Reshaping a minibinder for a Streptomyces ASCH domain

The surface this binder covered was built largely from loops, flanked by short stretches of strand and helix. It offered an exposed tryptophan, several prolines and leucines, and scattered charged side chains. It belonged to an ASCH domain-containing protein from Streptomyces, and the binder was a 92-residue miniprotein.

Target sequence: MPELAPAVRGLTVKQPWPWALLQPGGKNIENRTWPIPPALLGATVLLHAGQKVDRDALSDPRITALPDVPDLDDFVTGAIVAYGRLAECHEEKGGCCAPWGDPTVLDPIFHWQIADLRAIEPIPYTGSLSLWHPRPDLDLSFLSHTLPKEEDSRVDEHRH

Starting binder: GPRNHKATFSPPSGDSDAEKRGMRELYELLLRLPVVTLDIVERDLREMAAEFGFSADDFTVIQDDGVIRVFFREPDGSLDPAADPVIAIQLN

The predicted pose of the binder on its target:
Amino acid sequence: MPELAPAVRGLTVKQPWPWALLQPGGKNIENRTWPIPPALLGATVLLHAGQKVDRDALSDPRITALPDVPDLDDFVTGAIVAYGRLAECHEEKGGCCAPWGDPTVLDPIFHWQIADLRAIEPIPYTGSLSLWHPRPDLDLSFLSHTLPKEEDSRVDEHRH
Amino acid sequence: GPRNHKATFSPPSGDSDAEKRGMRELYELLLRLPVVTLDIVERDLREMAAEFGFSADDFTVIQDDGVIRVFFREPDGSLDPAADPVIAIQLN
């Protein structure tokens, strides 16, 4: 049976981390204590900014080093802010993926790579635990285009 | 490997010592089982809660995408959508 479209899941992350994931040269690893389920490798993920802000993260040197960090009241919260692809997941070893990949201290840390992240006009939405299923009434037409790629993808096609 | 599943353990800070110990024992027990099902996790969670003196209702168990996950509830009884599970069990 052919697969017509990849699975779609939501993932809730507290600000400022979703903002950092969307910055050029910014956060490139999502840290979790659990791996991406193998069945969901390659799936589309909707990046959901949770209602609560991770206030301690506002003082994290990796965040403060980024330009134009929003003020606390200006972060988008409670909304789907982007989509991408669950491309790769590995258990942290030897300090890999620094600085955005956290080291293992007590619990194993898994580094998630979410590829081809593209920002969207925020969609107010309530998140759920884990990799959650979007409600059936969510309009996913913004996914009907090819997943976002760097702005020169059409240039590459013209050079064939 | 010799097990039919992989599992992770990550107790949230702020759990009582009884909850932390009981959940660690649950994790170790589940790692040893040849087969893990939702019913087994729920049963063994209740047994650990009784043994260590905490409420199994402080936790919720979900199964999706080939994984069983156990989450700790916030003190007000709510669930934090961004939380990591205390235990995640990848089923074979």
């Amino acid at each position: 049976m052919p697969e017509l479209a990849p699975a779609v899941r939501g993932l809730t992350v507290k600000q400022p981390w979703p903002w950092a994931l969307l910055q050029p040269g910014g956060k490139n690893i999502e840290n979790r204590t659990w791996p991406i389920p193998p069945a969901l490798l390659g799936a589309t993920v909707l990046l959901h900014a949770g209602q609560k802000v991770d206030r301690d993260a506002l003082s994290d040197p990796r965040i403060t080093a980024l330009p134009d960090v929003p003020d606390l009241d200006d972060f988008v919260t409670g909304a789907i802010v982007a989509y991408g692809r669950l491309a790769e997941c590995h258990e942290e070893k030897g300090g890999c993926c620094a600085p955005w990949g956290d080291p293992t201290v007590l619990d194993p840390i898994f580094h998630w790579q979410i590829a081809d992240l593209r920002a969207i006009e925020p969609i107010p939405y309530t998140g759920s635990l884990s990799l959650w299923h979007p409600r059936p009434d969510l309009d996913l037409s913004f996914l009907s285009h090819t997943l976002p790629k760097e702005e020169d993808s059409r240039v590459d096609e013209h050079r064939h | 490997g010799p097990r039919n599943h992989k599992a992770t353990f990550s107790p949230p800070s702020g759990d009582s010592d009884a909850e932390k110990r009981g959940m660690r024992e649950l994790y170790e027990l589940l790692l040893r089982l040849p087969v893990v099902t939702l019913d087994i996790v729920e049963r063994d969670l209740r047994e650990m809660a009784a043994e260590f003196g905490f409420s199994a209702d402080d936790f919720t168990v979900i199964q999706d995408d080939g994984v069983i996950r156990v989450f700790f509830r916030e003190p007000d009884g709510s669930l934090d959508p961004a939380a990591d599970p205390v235990i995640a069990i990848q089923l074979n």

Every structure and every effect on binding here was computed, and none was measured. A script chose the changes, making each mutant from the best design so far, called the reference.

The set D64N/D80F/Q90H was predicted to fall far short of the reference. Binder Asp64 had hydrogen-bonded to target His133, Asp80 had formed a salt bridge with target Lys14, and Gln90 had rested on target Pro38. The mutant could not be placed reliably on the target. Phenylalanine cannot pair with lysine's charge as aspartate does, which was one plausible cost among several.

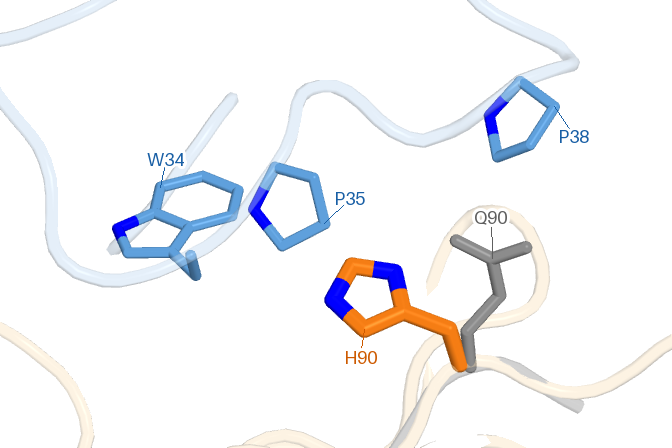
Q90H laid onto the reference pose near target Trp34, Pro35 and Pro38, with the old side chain gray, the new one orange and target residues blue. Each close-up shows one of several predicted models, with close polar atoms joined by dashes; the text follows the consensus of the predictions, so the two can differ.

In mutant S10H/V67L/P81V, predicted binding was diminished. Binder Ser10 had touched target Thr33 and hydrogen-bonded to Asp107, whereas histidine kept only Thr33. Binder Leu67 added target Trp34 to its Pro37 contact, and Val81 added target Leu129, but binder Asp84 lost a hydrogen bond to target Thr33. The extra greasy contact apparently did not repay the losses.

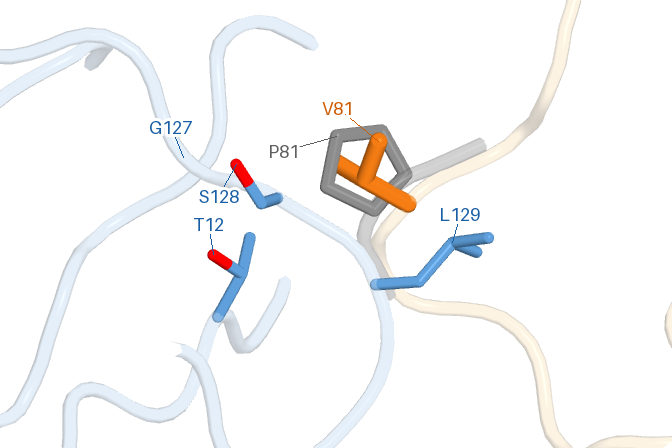
P81V beside target Thr12, Gly127, Ser128 and Leu129.

With D65A/P85E, the binder's modelled affinity fell sharply. Binder Asp65 had paired with target Arg9 while lying against Pro37 and Leu40, and binder Pro85 had sat on target Trp34. No dependable pose emerged. Removing a charge partner and putting an acid where a nonpolar ring had met tryptophan could each have hurt.

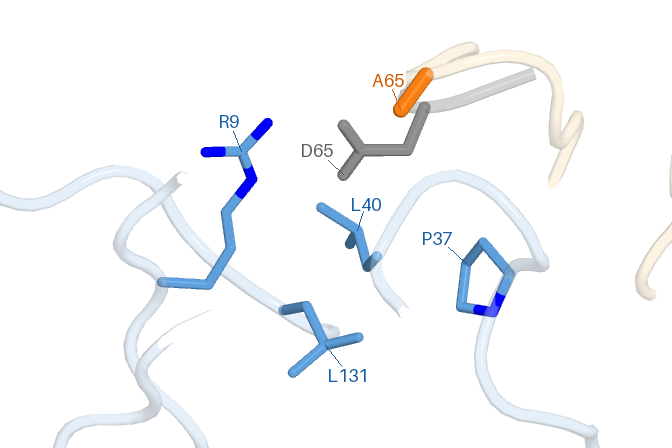
D65A laid onto the reference pose near target Arg9, Pro37, Leu40 and Leu131.

If L79K/D84Y/P85D went ahead, the prediction said, the reference would remain much the better binder. Binder Leu79 had leaned on target Leu129, and Asp84 had nestled against target Arg32, Thr33 and Trp34, hydrogen-bonding to the latter two. The mutant's placement was uncertain. Tyrosine was probably too large for that site, and the other changes brought charges to hydrophobic contacts.

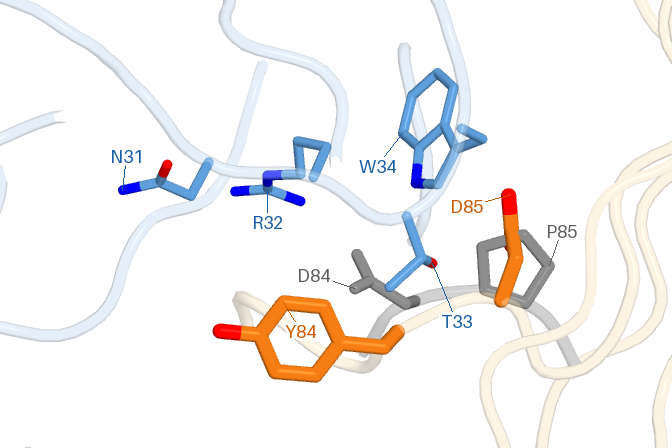
D84Y and P85D with target Asn31, Arg32, Thr33 and Trp34.

It seemed that S10Q/D65P was very unfavorable to predicted binding. The model found no convincing arrangement, so new contacts could not be read. Proline at binder position 65 removed the acid facing target Arg9, as alanine had, and also constrains the backbone. Glutamine may have crowded the spot by target Thr33 and Asp107.

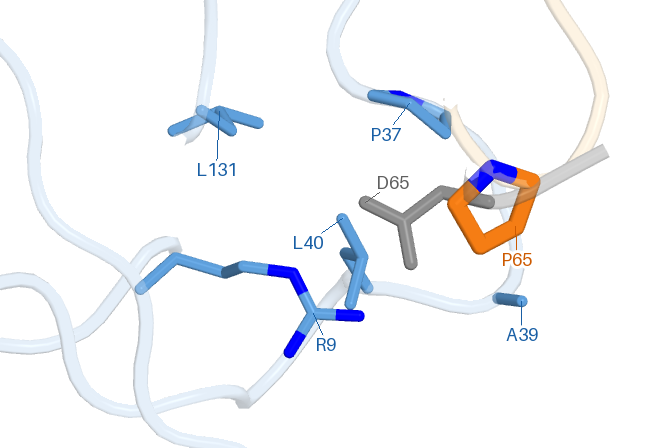
D65P near target Arg9, Pro37, Ala39 and Leu40.

The binder bearing T60V/A82L was expected to stick far less well than the reference. Binder Thr60 had only grazed target Leu129, while Ala82 had fitted against target Thr12 and Lys14. With the docking unresolved, the cause could only be inferred, but leucine may have overfilled a space suited to a methyl group.

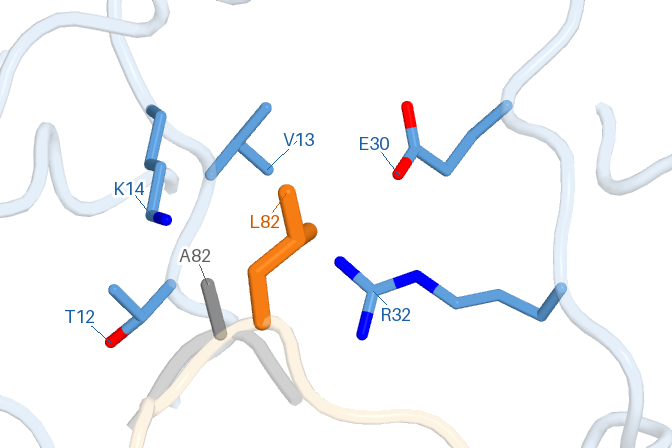
A82L among target Thr12, Val13, Lys14, Glu30 and Arg32.

The set S10R/A82Q/Q90Y underperformed the reference by a wide computed margin. Each change enlarged a binder side chain that already touched the target, and no trustworthy complex resulted. A polar replacement for Ala82 thus accompanied the same result as a greasy one, consistent with limited room beside target Thr12 and Lys14, though neither was tried alone.

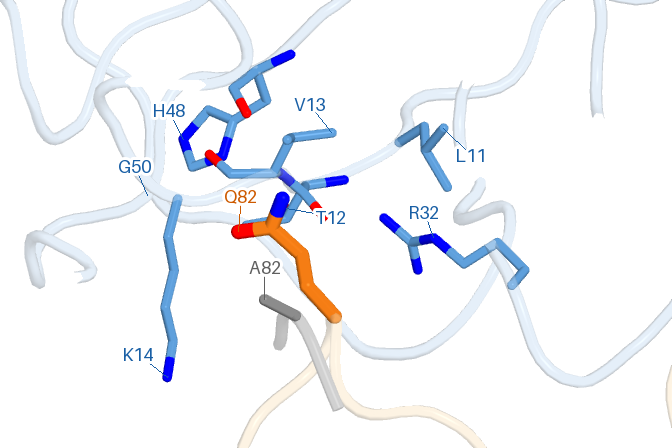
A82Q laid onto the reference pose near target Thr12, Val13, Lys14 and Arg32.

In mutant S10A/I62E, predicted binding was greatly enhanced. Binder Ala10 stayed against target Thr33 and Asp107 without serine's hydrogen bond, so that bond appeared dispensable. Binder Ile62 had scarcely reached target Ser130, whereas glutamate hydrogen-bonded to it. A snug methyl group and a new polar partner could both have helped. The pair was carried forward as the new reference.

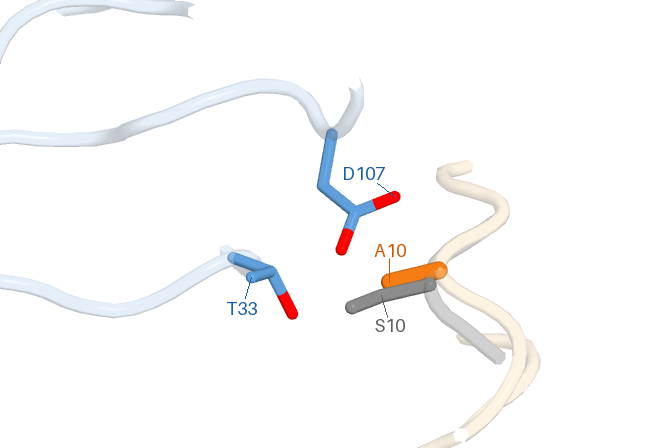
S10A beside target Thr33 and Asp107.

After F9W/D84F/P85E, modelled affinity dropped steeply. Binder Phe9 had merely brushed target Asp107 and Pro108, and the mutant gave no credible pose to show what tryptophan did there. Phenylalanine at binder position 84 could not supply aspartate's side-chain hydrogen bonding, and an acid again replaced the proline on target Trp34.

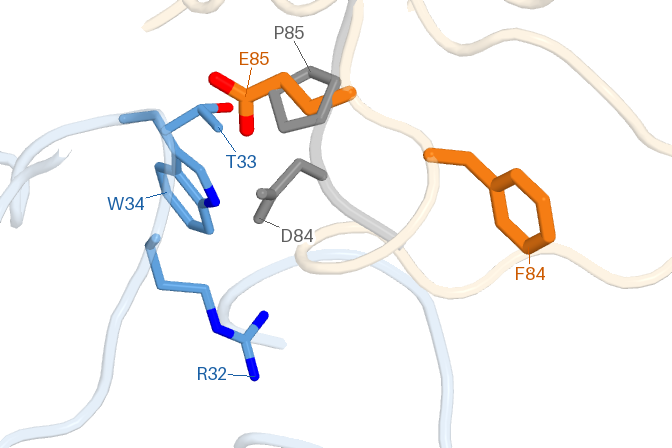
D84F and P85E laid onto the reference pose by target Arg32, Thr33 and Trp34.

Were D80E/D84E/Q90M adopted, the reference would be the far stronger predicted binder. Both acids kept their charge but grew by a carbon. Binder Glu80 paired with target Lys52 instead of Lys14, and Glu84 gained a salt bridge to target Arg32 but left Trp34. Binder Met90 gave up target Pro38 for a glancing touch on Pro35, and Ala10 lost target Asp107. Reach seemed to matter as well as charge.

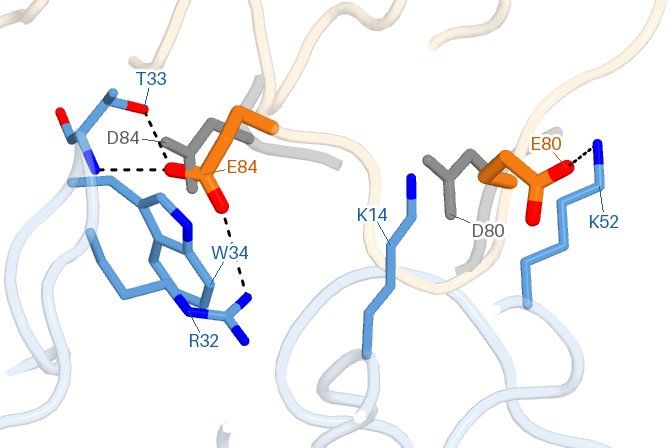
D84E and D80E with target Lys14, Arg32, Thr33, Trp34 and Lys52.

T8Y/R21A/R69M appeared favorable to binding in the prediction. Binder Thr8 had packed against target Phe110, and tyrosine kept that contact while extending to Pro35, a good partner for an aromatic ring. Binder Met69 lay on target Trp34 and Ser130 as arginine had, but without a charge to shield from water. Binder position 21, in a helix, had no lasting target contact either way. Their separate contributions were unknown, and all three entered the reference.

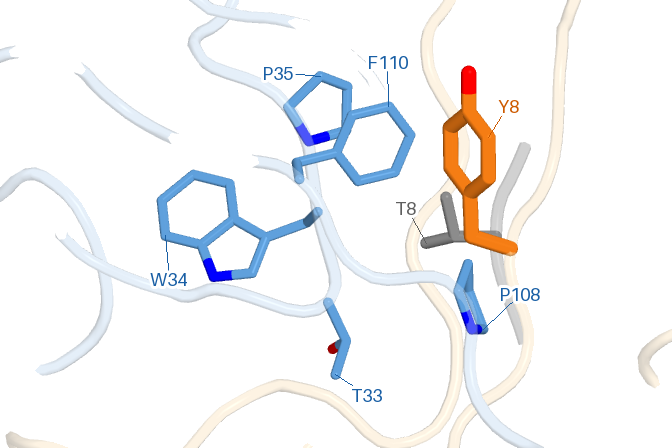
T8Y near target Thr33, Trp34, Pro35, Pro108 and Phe110.

The binder carrying M69L/F71Y/A88H was predicted to hold the target less well than the reference. Binder Leu69 retained target Trp34 but lost Ser130, which the longer methionine and arginine had both reached. Binder Tyr71 stayed on target Leu129, and His88 pressed on target Trp34 and Pro35 where alanine had hardly made contact. The shorter reach at position 69 was one possible cause.

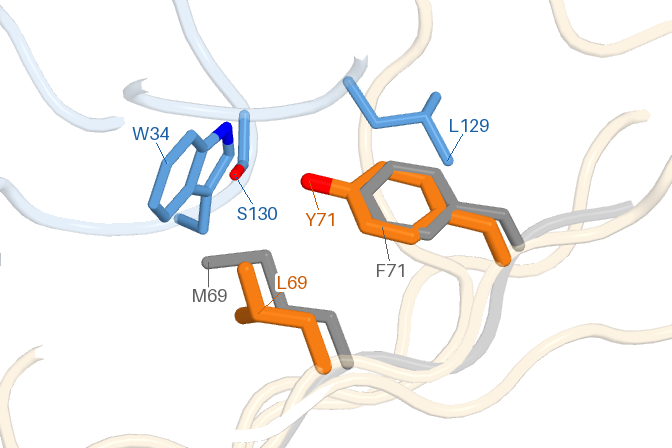
F71Y and M69L with target Trp34, Leu129 and Ser130.

The set F71L/A83V/Q90K ranked far below the reference in predicted binding. It removed the binder's aromatic ring from target Leu129, enlarged Ala83, which had just skimmed target Arg32, and put a positive charge where Gln90 had met target Pro38. No pose was reliable enough to tell these effects apart.

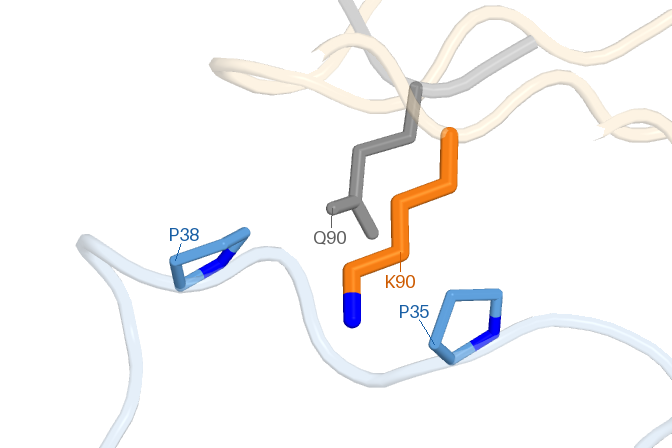
Q90K near target Pro35 and Pro38.

In mutant F71L/P85V/A88V, computed binding was severely reduced. Binder Leu71 still met target Leu129, and Val88 settled on target Trp34, but Val85 almost lost the tryptophan that proline had covered. Binder Ala82 also came off target Thr12, Asp84 off Arg32, and Ala10 off Asp107. Proline's rigid ring may have been holding its loop in shape.

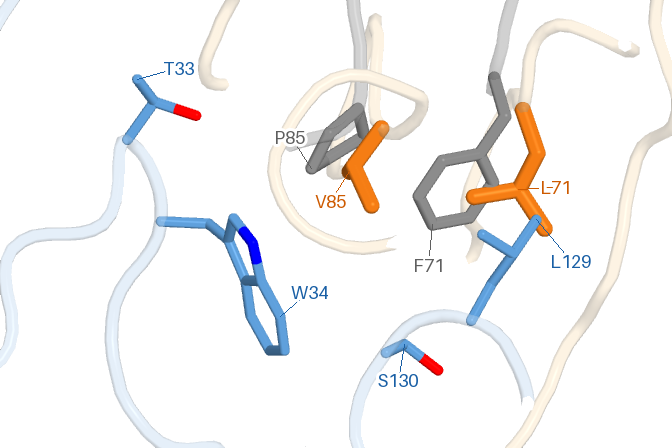
F71L and P85V with target Thr33, Trp34, Leu129 and Ser130.

With P81T/D84N/Q90N, predicted affinity held roughly steady. Binder Thr81 kept proline's contacts with target Thr12, Gly127 and Ser128. Binder Asn84 left target Trp34 but retained Arg32 and the hydrogen bond to Thr33's backbone, while Asn90 slipped from target Pro38 toward Pro35. Binder Tyr8 lost target Pro35, and Asp64 left target His133 to take over the Arg9 salt bridge from Asp65. Such rearrangements may have offset one another, and the reference was retained.

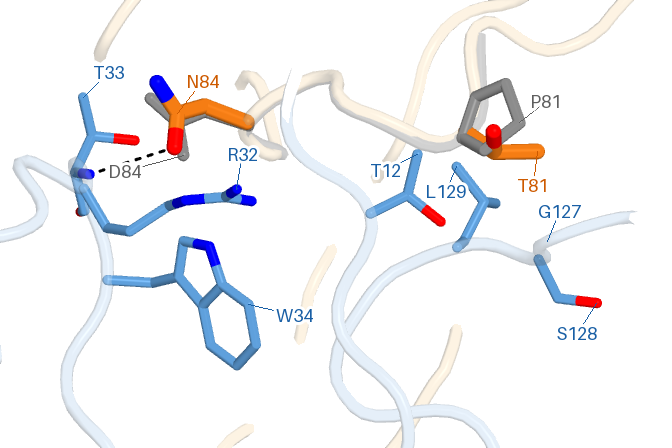
P81T and D84N with target Thr12, Arg32, Thr33, Trp34 and the Gly127 to Leu129 stretch.

The best design overall therefore combined T8Y/S10A/R21A/I62E/R69M. It was predicted to bind far better than the starting design, with a confidently modelled interface.

Final binder: GPRNHKAYFAPPSGDSDAEKAGMRELYELLLRLPVVTLDIVERDLREMAAEFGFSADDFTVEQDDGVIMVFFREPDGSLDPAADPVIAIQLN

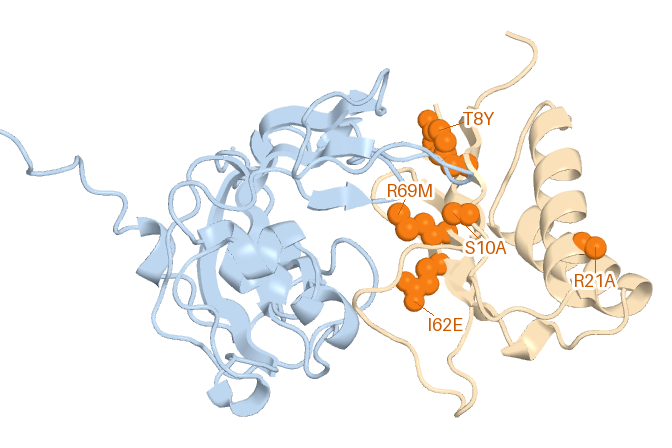
The final complex, with the target pale blue, the binder pale orange and side chains that differ from the start as orange spheres.

Every mutant combined changes, so this target's preferences remain inferences. On the binder's strands, the predictions favored tyrosine at position 8 against target Pro35 and Phe110, a long uncharged methionine at 69 across target Trp34 and Ser130, and phenylalanine at 71 on target Leu129. They also favored glutamate at 62, although in the final model it lay on target Leu129 rather than bonding to Ser130. Binder Val67 and Gln90 covered target Pro37 and Pro38.

In the binder's loops, the predictions favored alanine at 10 and 82, leucine at 79 on target Leu129, proline or threonine at 81, and proline at 85 on target Trp34. Polar contacts came from Asp80 facing target Lys14, Asp64 and Asp65 near target His133 and Arg9, and a short aspartate or asparagine at 84 bonding to target Thr33's backbone. The things to avoid, by the same predictions, were bulk at binder positions 10, 82 and 84, longer acids at 80 and 84, loss of the acid at 65, and replacement of Pro85.